An aspartate in a loop of the Actinomycetota polyketide cyclase/dehydrase is the most distinctive residue of this site, which also offers hydrophobic side chains and a helical glutamate. The binder is an antibody Fv. All structures and binding outcomes here are computed, not measured.

Target: MATLRSELAIAKPADVVWSVVVDDPIESWFPLIASSAVEGTSRTIVLQDGTKVEERIVTRDSTLRRFQYQIVGGDLPVESHLGTVDVIETSPTSSLVVYSTEIAPDAIGDVMGPAIAESLSGIRDRLE

Starting design: VH: QITLKESGPTLVKPTQTLTLTCTVSGFSLIYYSVHWIRQPPGKALEWLGVILLGGSQHYNAAFMSRLTITKDNSKNQVVLTMNNMDPVDTATYYCARSNPFRFIFDYWGQGTLVTVSS VL: DIQMTQSPSSLSASVGDRVTITCKASQDIGFFLAWYQQKPGKAPKLLIYDASERATGVPDRFSGSGYGTDFTFTISSLQPEDIATYFCQQAYSYPLTFGQGTKLEIK

The two are predicted to dock like this:
Amino acid sequence: MATLRSELAIAKPADVVWSVVVDDPIESWFPLIASSAVEGTSRTIVLQDGTKVEERIVTRDSTLRRFQYQIVGGDLPVESHLGTVDVIETSPTSSLVVYSTEIAPDAIGDVMGPAIAESLSGIRDRLE
Amino acid sequence: QITLKESGPTLVKPTQTLTLTCTVSGFSLIYYSVHWIRQPPGKALEWLGVILLGGSQHYNAAFMSRLTITKDNSKNQVVLTMNNMDPVDTATYYCARSNPFRFIFDYWGQGTLVTVSS
Amino acid sequence: DIQMTQSPSSLSASVGDRVTITCKASQDIGFFLAWYQQKPGKAPKLLIYDASERATGVPDRFSGSGYGTDFTFTISSLQPEDIATYFCQQAYSYPLTFGQGTKLEIK
Repeated sequence: MATLRSELAIAKPADVVWSVVVDDPIESWFPLIASSAVEGTSRTIVLQDGTKVEERIVTRDSTLRRFQYQIVGGDLPVESHLGTVDVIETSPTSSLVVYSTEIAPDAIGDVMGPAIAESLSGIRDRLE
Repeated sequence: QITLKESGPTLVKPTQTLTLTCTVSGFSLIYYSVHWIRQPPGKALEWLGVILLGGSQHYNAAFMSRLTITKDNSKNQVVLTMNNMDPVDTATYYCARSNPFRFIFDYWGQGTLVTVSS
Repeated sequence: DIQMTQSPSSLSASVGDRVTITCKASQDIGFFLAWYQQKPGKAPKLLIYDASERATGVPDRFSGSGYGTDFTFTISSLQPEDIATYFCQQAYSYPLTFGQGTKLEIK
């Protein structure tokens, strides 16, 4: 089991950053994802090479500004997974975004880690 | 140590079918895709196709009617089959590794030159 | 299909020189561009991905920049072992396509 975490400070109010995370299609800020489709609590992801990932949205809490999802199917060889995006208010005009992932087996974590770290820059770049 | 190695015939007659095997070591085909790419003498690299982690295939449309790529994850092998070979298909054939997030080739086989002539 | 056009097709430079190679895509590919080095008789080696990121173990003298359609590859101080052909590759969509290459020689 691998534990991954990346964080990035963004000079925007927390509610603005939060709306990107929950309202915008994930590929708009996570450029290594080619496309997505959301239906209820299910989300289908297509990665850049065409690999399909099926996800379940587990938490969308606007009070905590916490979004969590699990990989539940598709073509990635995941045994267990929980992804967490937290948007933390650090001032009225600034935020800290923390993207954490618990994933097994460890080998898939090595594939996912760099992509997750890069996605935080995507959130910042979309807002600036 | 991550390696890829192409094996198969080096001389093929026109109209024959070419079969090349890429044998990989140091990584698993469960987590990485292997592409086939060729380079005609003195010319640019040409991407041929890939078999993805879940078994879906993508082929370059220019070769699509003649190509099949298969794999066996347990044998660490990815196989290219190319029908109806022609002298213009003379090239060095490479297999190369990628992951689902990027169309980049971080490790390549040494390549095998395939000559198509009578 | 996305065409990748490199300039120049060949160049000659002295050890210690700064070398610049350009690559132009026929459509917007964002930052999805890679650079490879290929020495005579050898397979390509990945140097740069995502337009500007060095692959593991690649010396600091190699760099890349660009976004959209226009990309630049630079060797800041040419070394004797850098004799090779250099290729760009779009990493944006199928079919994956490569530049025609730039042959670099030491004069």

Numbering is sequential along each chain. Binder residues carry VH or VL, and unprefixed residues belong to the target. Each design is made from, and compared with, the best so far, called the reference.

Carrying VH P100K, the binder is predicted to be greatly impaired relative to the starting reference. In CDR-H3, the proline rests against L47 while its backbone hydrogen bonds to those of Q48 and D49. The mutant has no reliable pose, suggesting that a long, charged side chain does not fit here.

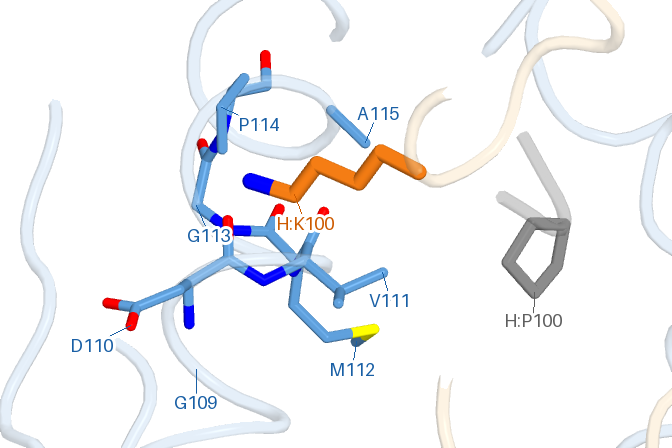
VH P100K is overlaid on the reference pose near V111, M112 and A115, with the old side chain gray, the new one orange and target residues blue. Only one of the repeated predictions is pictured each time, with dashes for its possible hydrogen bonds; only those that persist from model to model count as bonds in the text.

For VH R102G, the computed outcome against the reference is strongly negative. The arginine lies against L32 and forms a salt bridge with E118. Glycine can do neither and may also loosen CDR-H3.

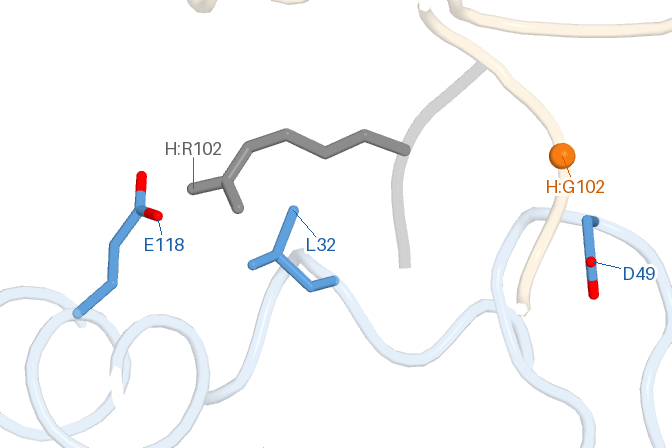
VH R102G is overlaid on the reference pose with L32, D49 and E118.

With VH Y31V and VH L52D in place, predicted binding is far weaker than for the reference. The CDR-H1 tyrosine covers P77, A107 and I108, and the CDR-H2 leucine meets D49 and G50. Valine has less reach and aspartate could repel D49, so either may be responsible.

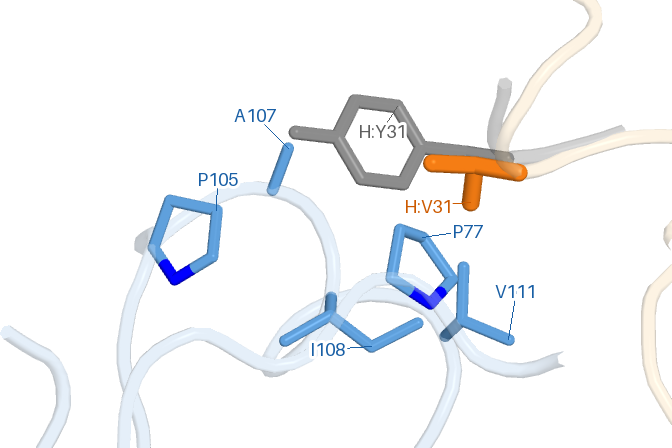
VH Y31V is overlaid on the reference pose near P77, A107 and I108.

Modelled binding after VH L53I and VH P100I moves sharply downward from the reference. The leucine only grazes D75 and L76, whereas the proline holds Q48 and D49 through backbone bonds. A bulky, branched replacement for proline is the likelier cause, although the two mutations are not separated.

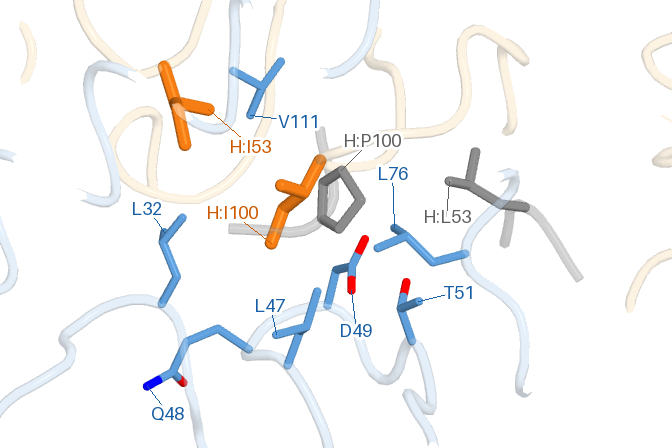
VH P100I and VH L53I are shown with L47, Q48, D49 and L76.

Carrying VL Y94V, the binder is severely impaired in predicted binding relative to the reference. This CDR-L3 tyrosine lies against D49 and hydrogen bonds to its backbone. Valine lacks the hydroxyl and is probably too short to reach.

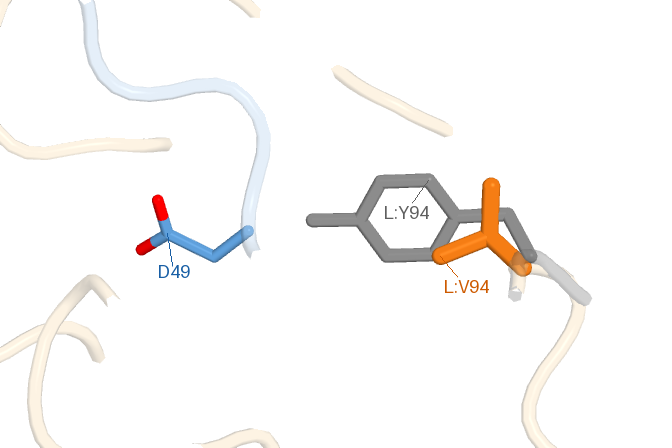
VL Y94V is overlaid on the reference pose beside D49.

VL F32N, computed against the reference, is strongly negative for binding. The CDR-L1 ring spans P31 and Q48, a surface that a small, polar asparagine presumably covers poorly.

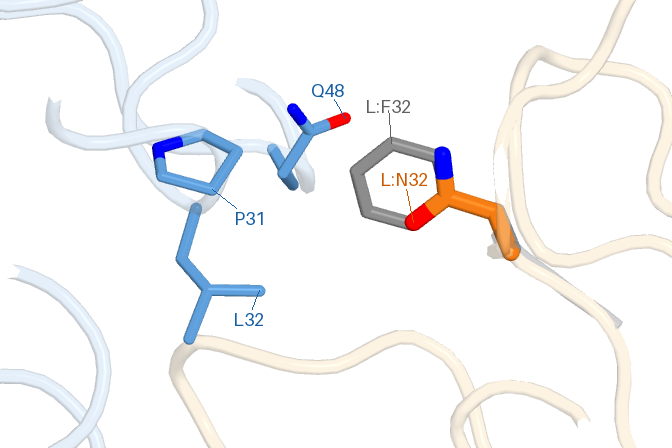
VL F32N is overlaid on the reference pose with P31, L32 and Q48.

With VH L52H in place, binding is expected to be much weaker than for the reference. Leucine fits against D49 and G50, where the target's backbone is exposed. The mutant cannot be placed with confidence, but a rigid, polar ring may suit this close approach badly.

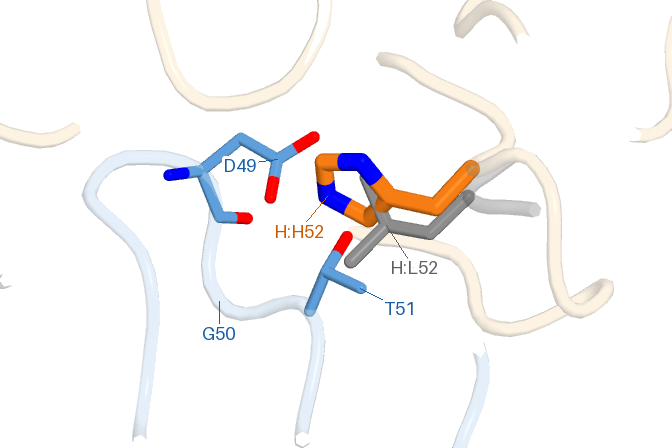
VH L52H is overlaid on the reference pose with D49, G50 and T51.

After VH R102I, modelled binding falls far below the reference. Isoleucine could in principle replace the arginine's contact with L32, but not its salt bridge to E118. Together with the glycine result, this suggests that length and positive charge matter.

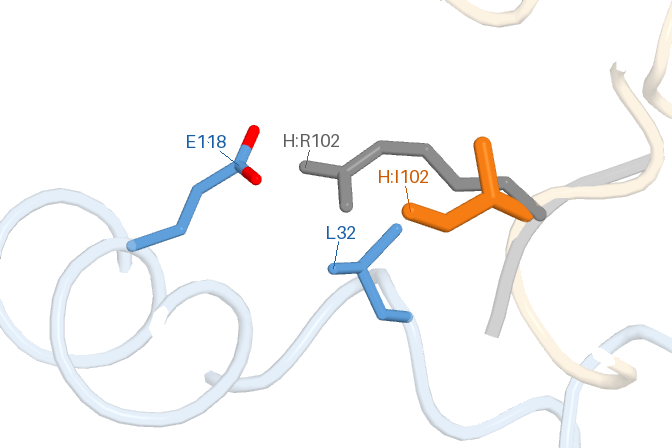
VH R102I is overlaid on the reference pose with L32 and E118.

Carrying VH I30W and VH Y31W, the binder is predicted to bind far less well than the reference. Both original residues touch P77, and the tyrosine also reaches A107 and I108. Adjacent tryptophans may overcrowd this patch, though no dependable pose shows which is at fault.

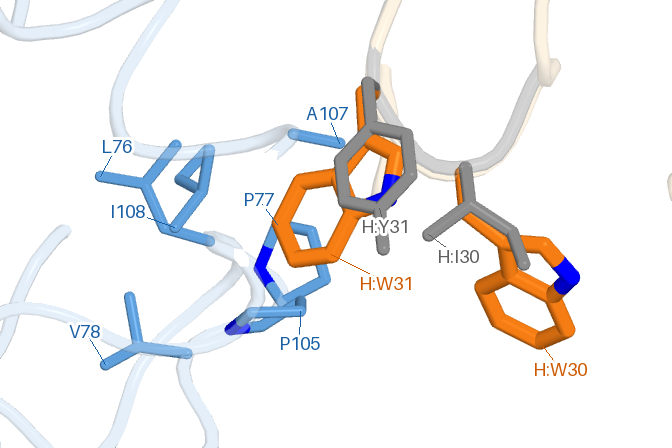
VH I30W and VH Y31W are overlaid on the reference pose near P77, A107 and I108.

For VH G54A, the computed outcome is strongly negative against the reference. This CDR-H2 glycine only brushes D75, so contacts do not explain the loss. The loop may need a backbone conformation that favors glycine.

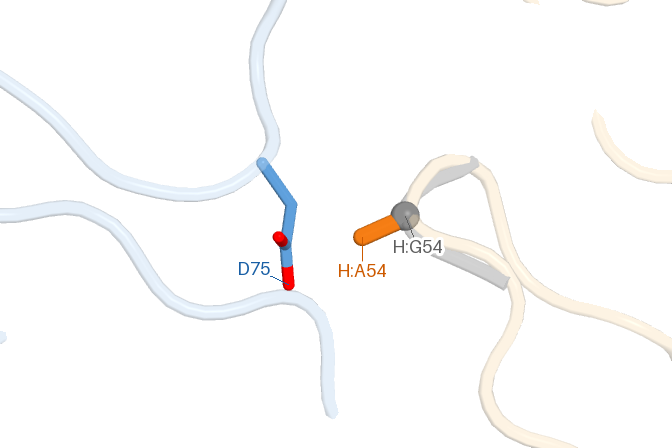
VH G54A is overlaid on the reference pose beside D75.

With VL Y92R in place, predicted binding is stronger than for the reference. Both side chains make only marginal contact with Q48 from CDR-L3, while elsewhere VH N99 gains contact with V111. A positive charge may complement the nearby acidic loop, although no new salt bridge appears. This design becomes the reference.

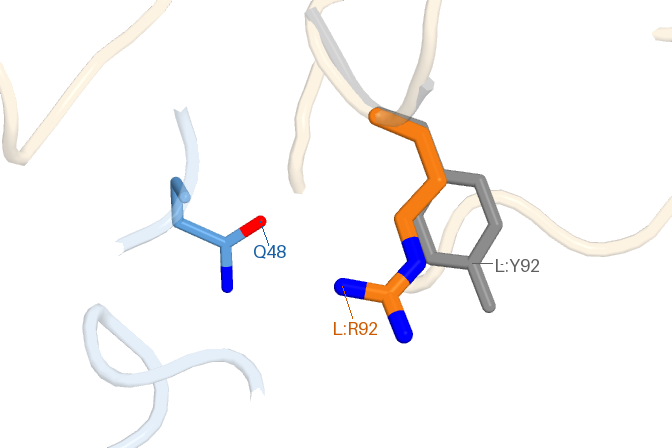
VL Y92R is shown with Q48.

Modelled binding after VH F103V moves upward from the reference. Phenylalanine contacts Q48 and D49, whereas valine keeps only D49. VL R92 gains a backbone hydrogen bond to Q48, and VL F32 loses its contact with P31. Removing the ring from CDR-H3 may let Q48 settle against CDR-L3. The mutation is carried forward.

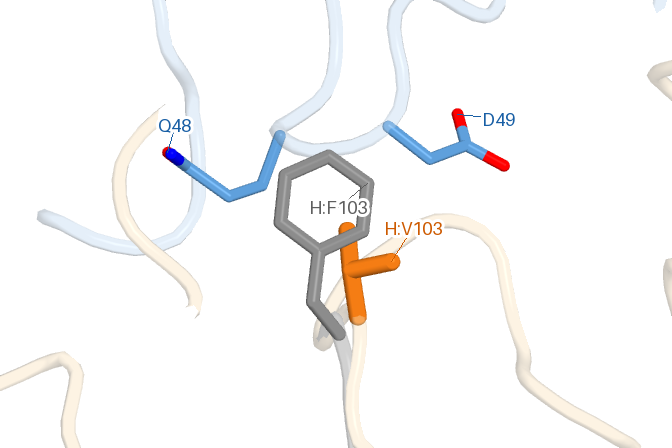
VH F103V is shown with Q48 and D49.

Carrying VH P100S, the binder is essentially unchanged from the reference in predicted binding. Serine keeps the L47 contact and the backbone bonds, and adds hydrogen bonds to D49 and T51. These may only offset the cost of burying a hydroxyl and losing proline's rigidity. Set beside lysine and isoleucine, serine suggests that small size matters here. The reference keeps proline.

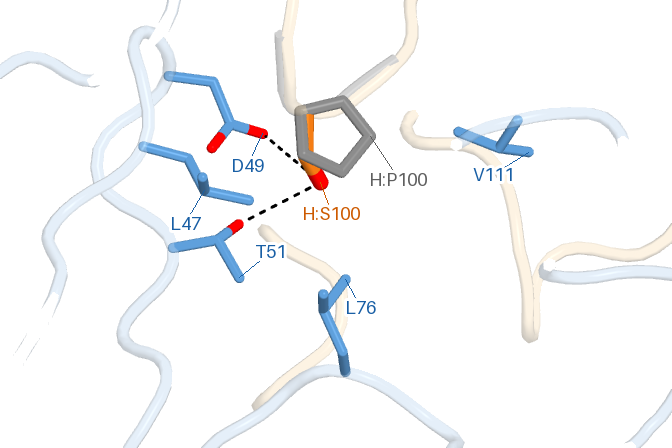
VH P100S is shown with L47, D49 and T51.

VH N99K with VH F101V gives a strongly negative computed outcome against the reference. The asparagine lightly touches D49 and V111, but lysine finds no lasting partner. Valine retains the phenylalanine's contacts with L32, L47 and V111 and adds a backbone hydrogen bond to D49, yet loses M112 and A115.

Other residues shift too: VH P100 trades L47 for V111 and loses its bond to Q48, VH Y32 leaves V111, and VL F32 gains L32. An underfilled hydrophobic patch could explain the result, but the lysine may contribute. Neither mutation is kept.

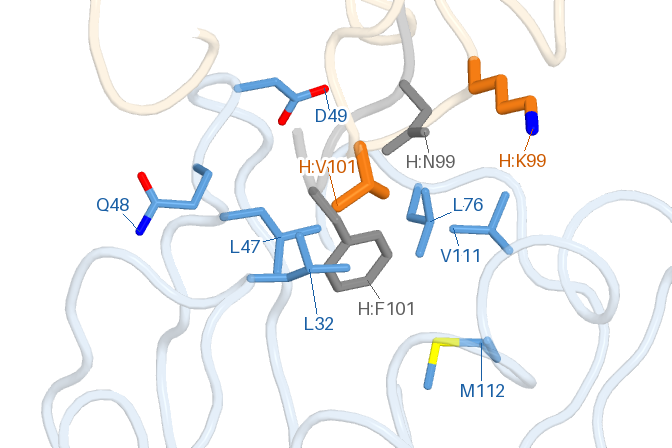
VH N99K and VH F101V are shown with L32, L47, D49, V111 and M112.

With VH I30V in place, predicted binding is about the same as for the reference. Both residues rest on P77, so the extra methyl group appears dispensable. The reference keeps isoleucine.

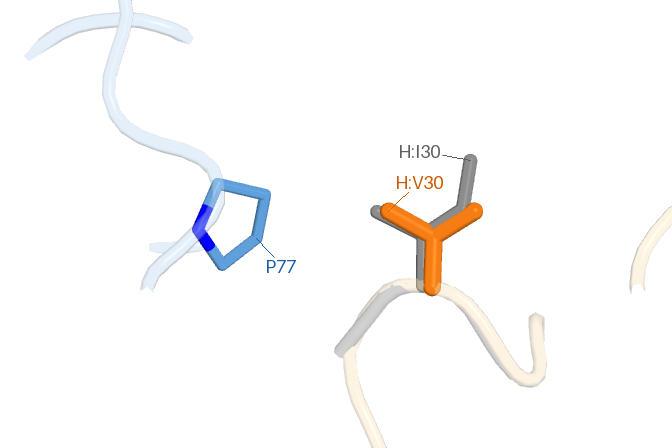
VH I30V is shown with P77.

After VH V103L and VL E53K, modelled binding rises above the reference. Leucine contacts D49 as valine does. In CDR-L2, the glutamate has no stable target contact, whereas lysine forms a salt bridge with E118, which also lies near the like-charged VL D50. The charge reversal is a plausible source of the gain, but its effect is not isolated. Both mutations are carried forward.

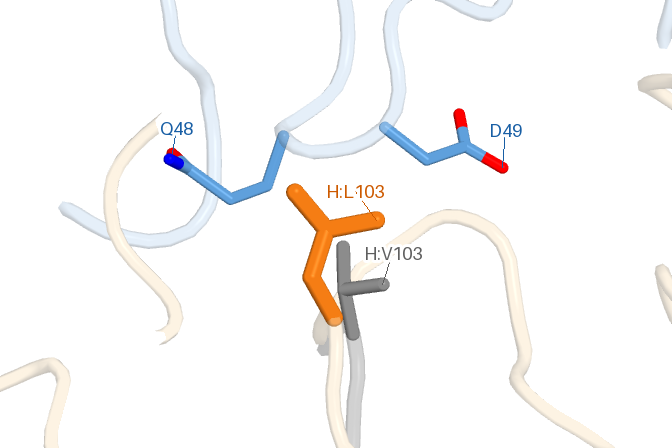
VH V103L is shown with Q48 and D49.

Carrying VL Y94N, the binder is predicted to be impaired relative to the reference. Asparagine loses the tyrosine's packing and hydrogen bond at D49, and the bond from VL R92 to Q48 also disappears. As with valine, the side chain seems too short, and tyrosine stays.

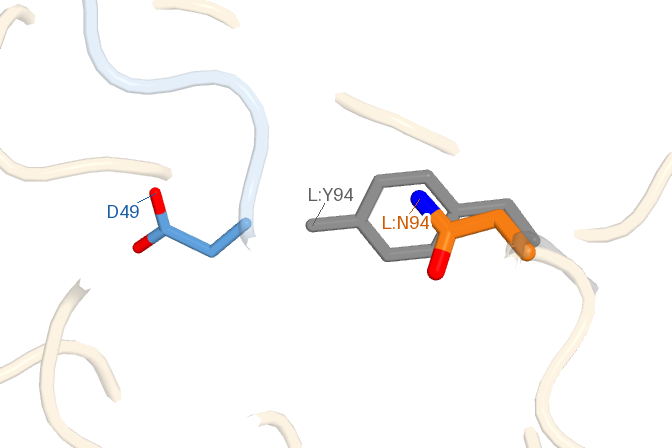
VL Y94N is shown with D49.

The best design overall combines VH F103L, VL E53K and VL Y92R, and its predicted binding is far better than that of the start.

Final design: VH: QITLKESGPTLVKPTQTLTLTCTVSGFSLIYYSVHWIRQPPGKALEWLGVILLGGSQHYNAAFMSRLTITKDNSKNQVVLTMNNMDPVDTATYYCARSNPFRLIFDYWGQGTLVTVSS VL: DIQMTQSPSSLSASVGDRVTITCKASQDIGFFLAWYQQKPGKAPKLLIYDASKRATGVPDRFSGSGYGTDFTFTISSLQPEDIATYFCQQARSYPLTFGQGTKLEIK

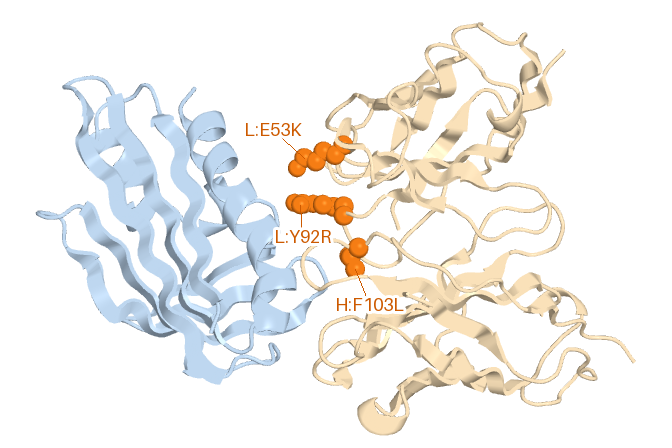
The final complex is shown with the target pale blue, the binder pale orange and side chains that differ from the start as orange spheres.

The predictions favor a binder that encloses the Q48–D49 loop, with a small proline or serine at VH 100, leucine at VH 52, tyrosine at VL 94 and phenylalanine at VL 32. Beside that loop, they prefer arginine to tyrosine at VL 92 and an aliphatic residue to phenylalanine at VH 103. In the favored designs, VH F101 covers the hydrophobic patch around L32, L47 and M112, while VH Y31 and isoleucine or valine at VH 30 cover P77. E118 appears best met by positive charge, from VH R102 and probably VL K53.

The predictions argue against bulk at VH 100, polar residues at VH 52, paired tryptophans in CDR-H1, replacing VH G54 or VH R102, and shrinking the aromatic residues at VL 32 and VL 94.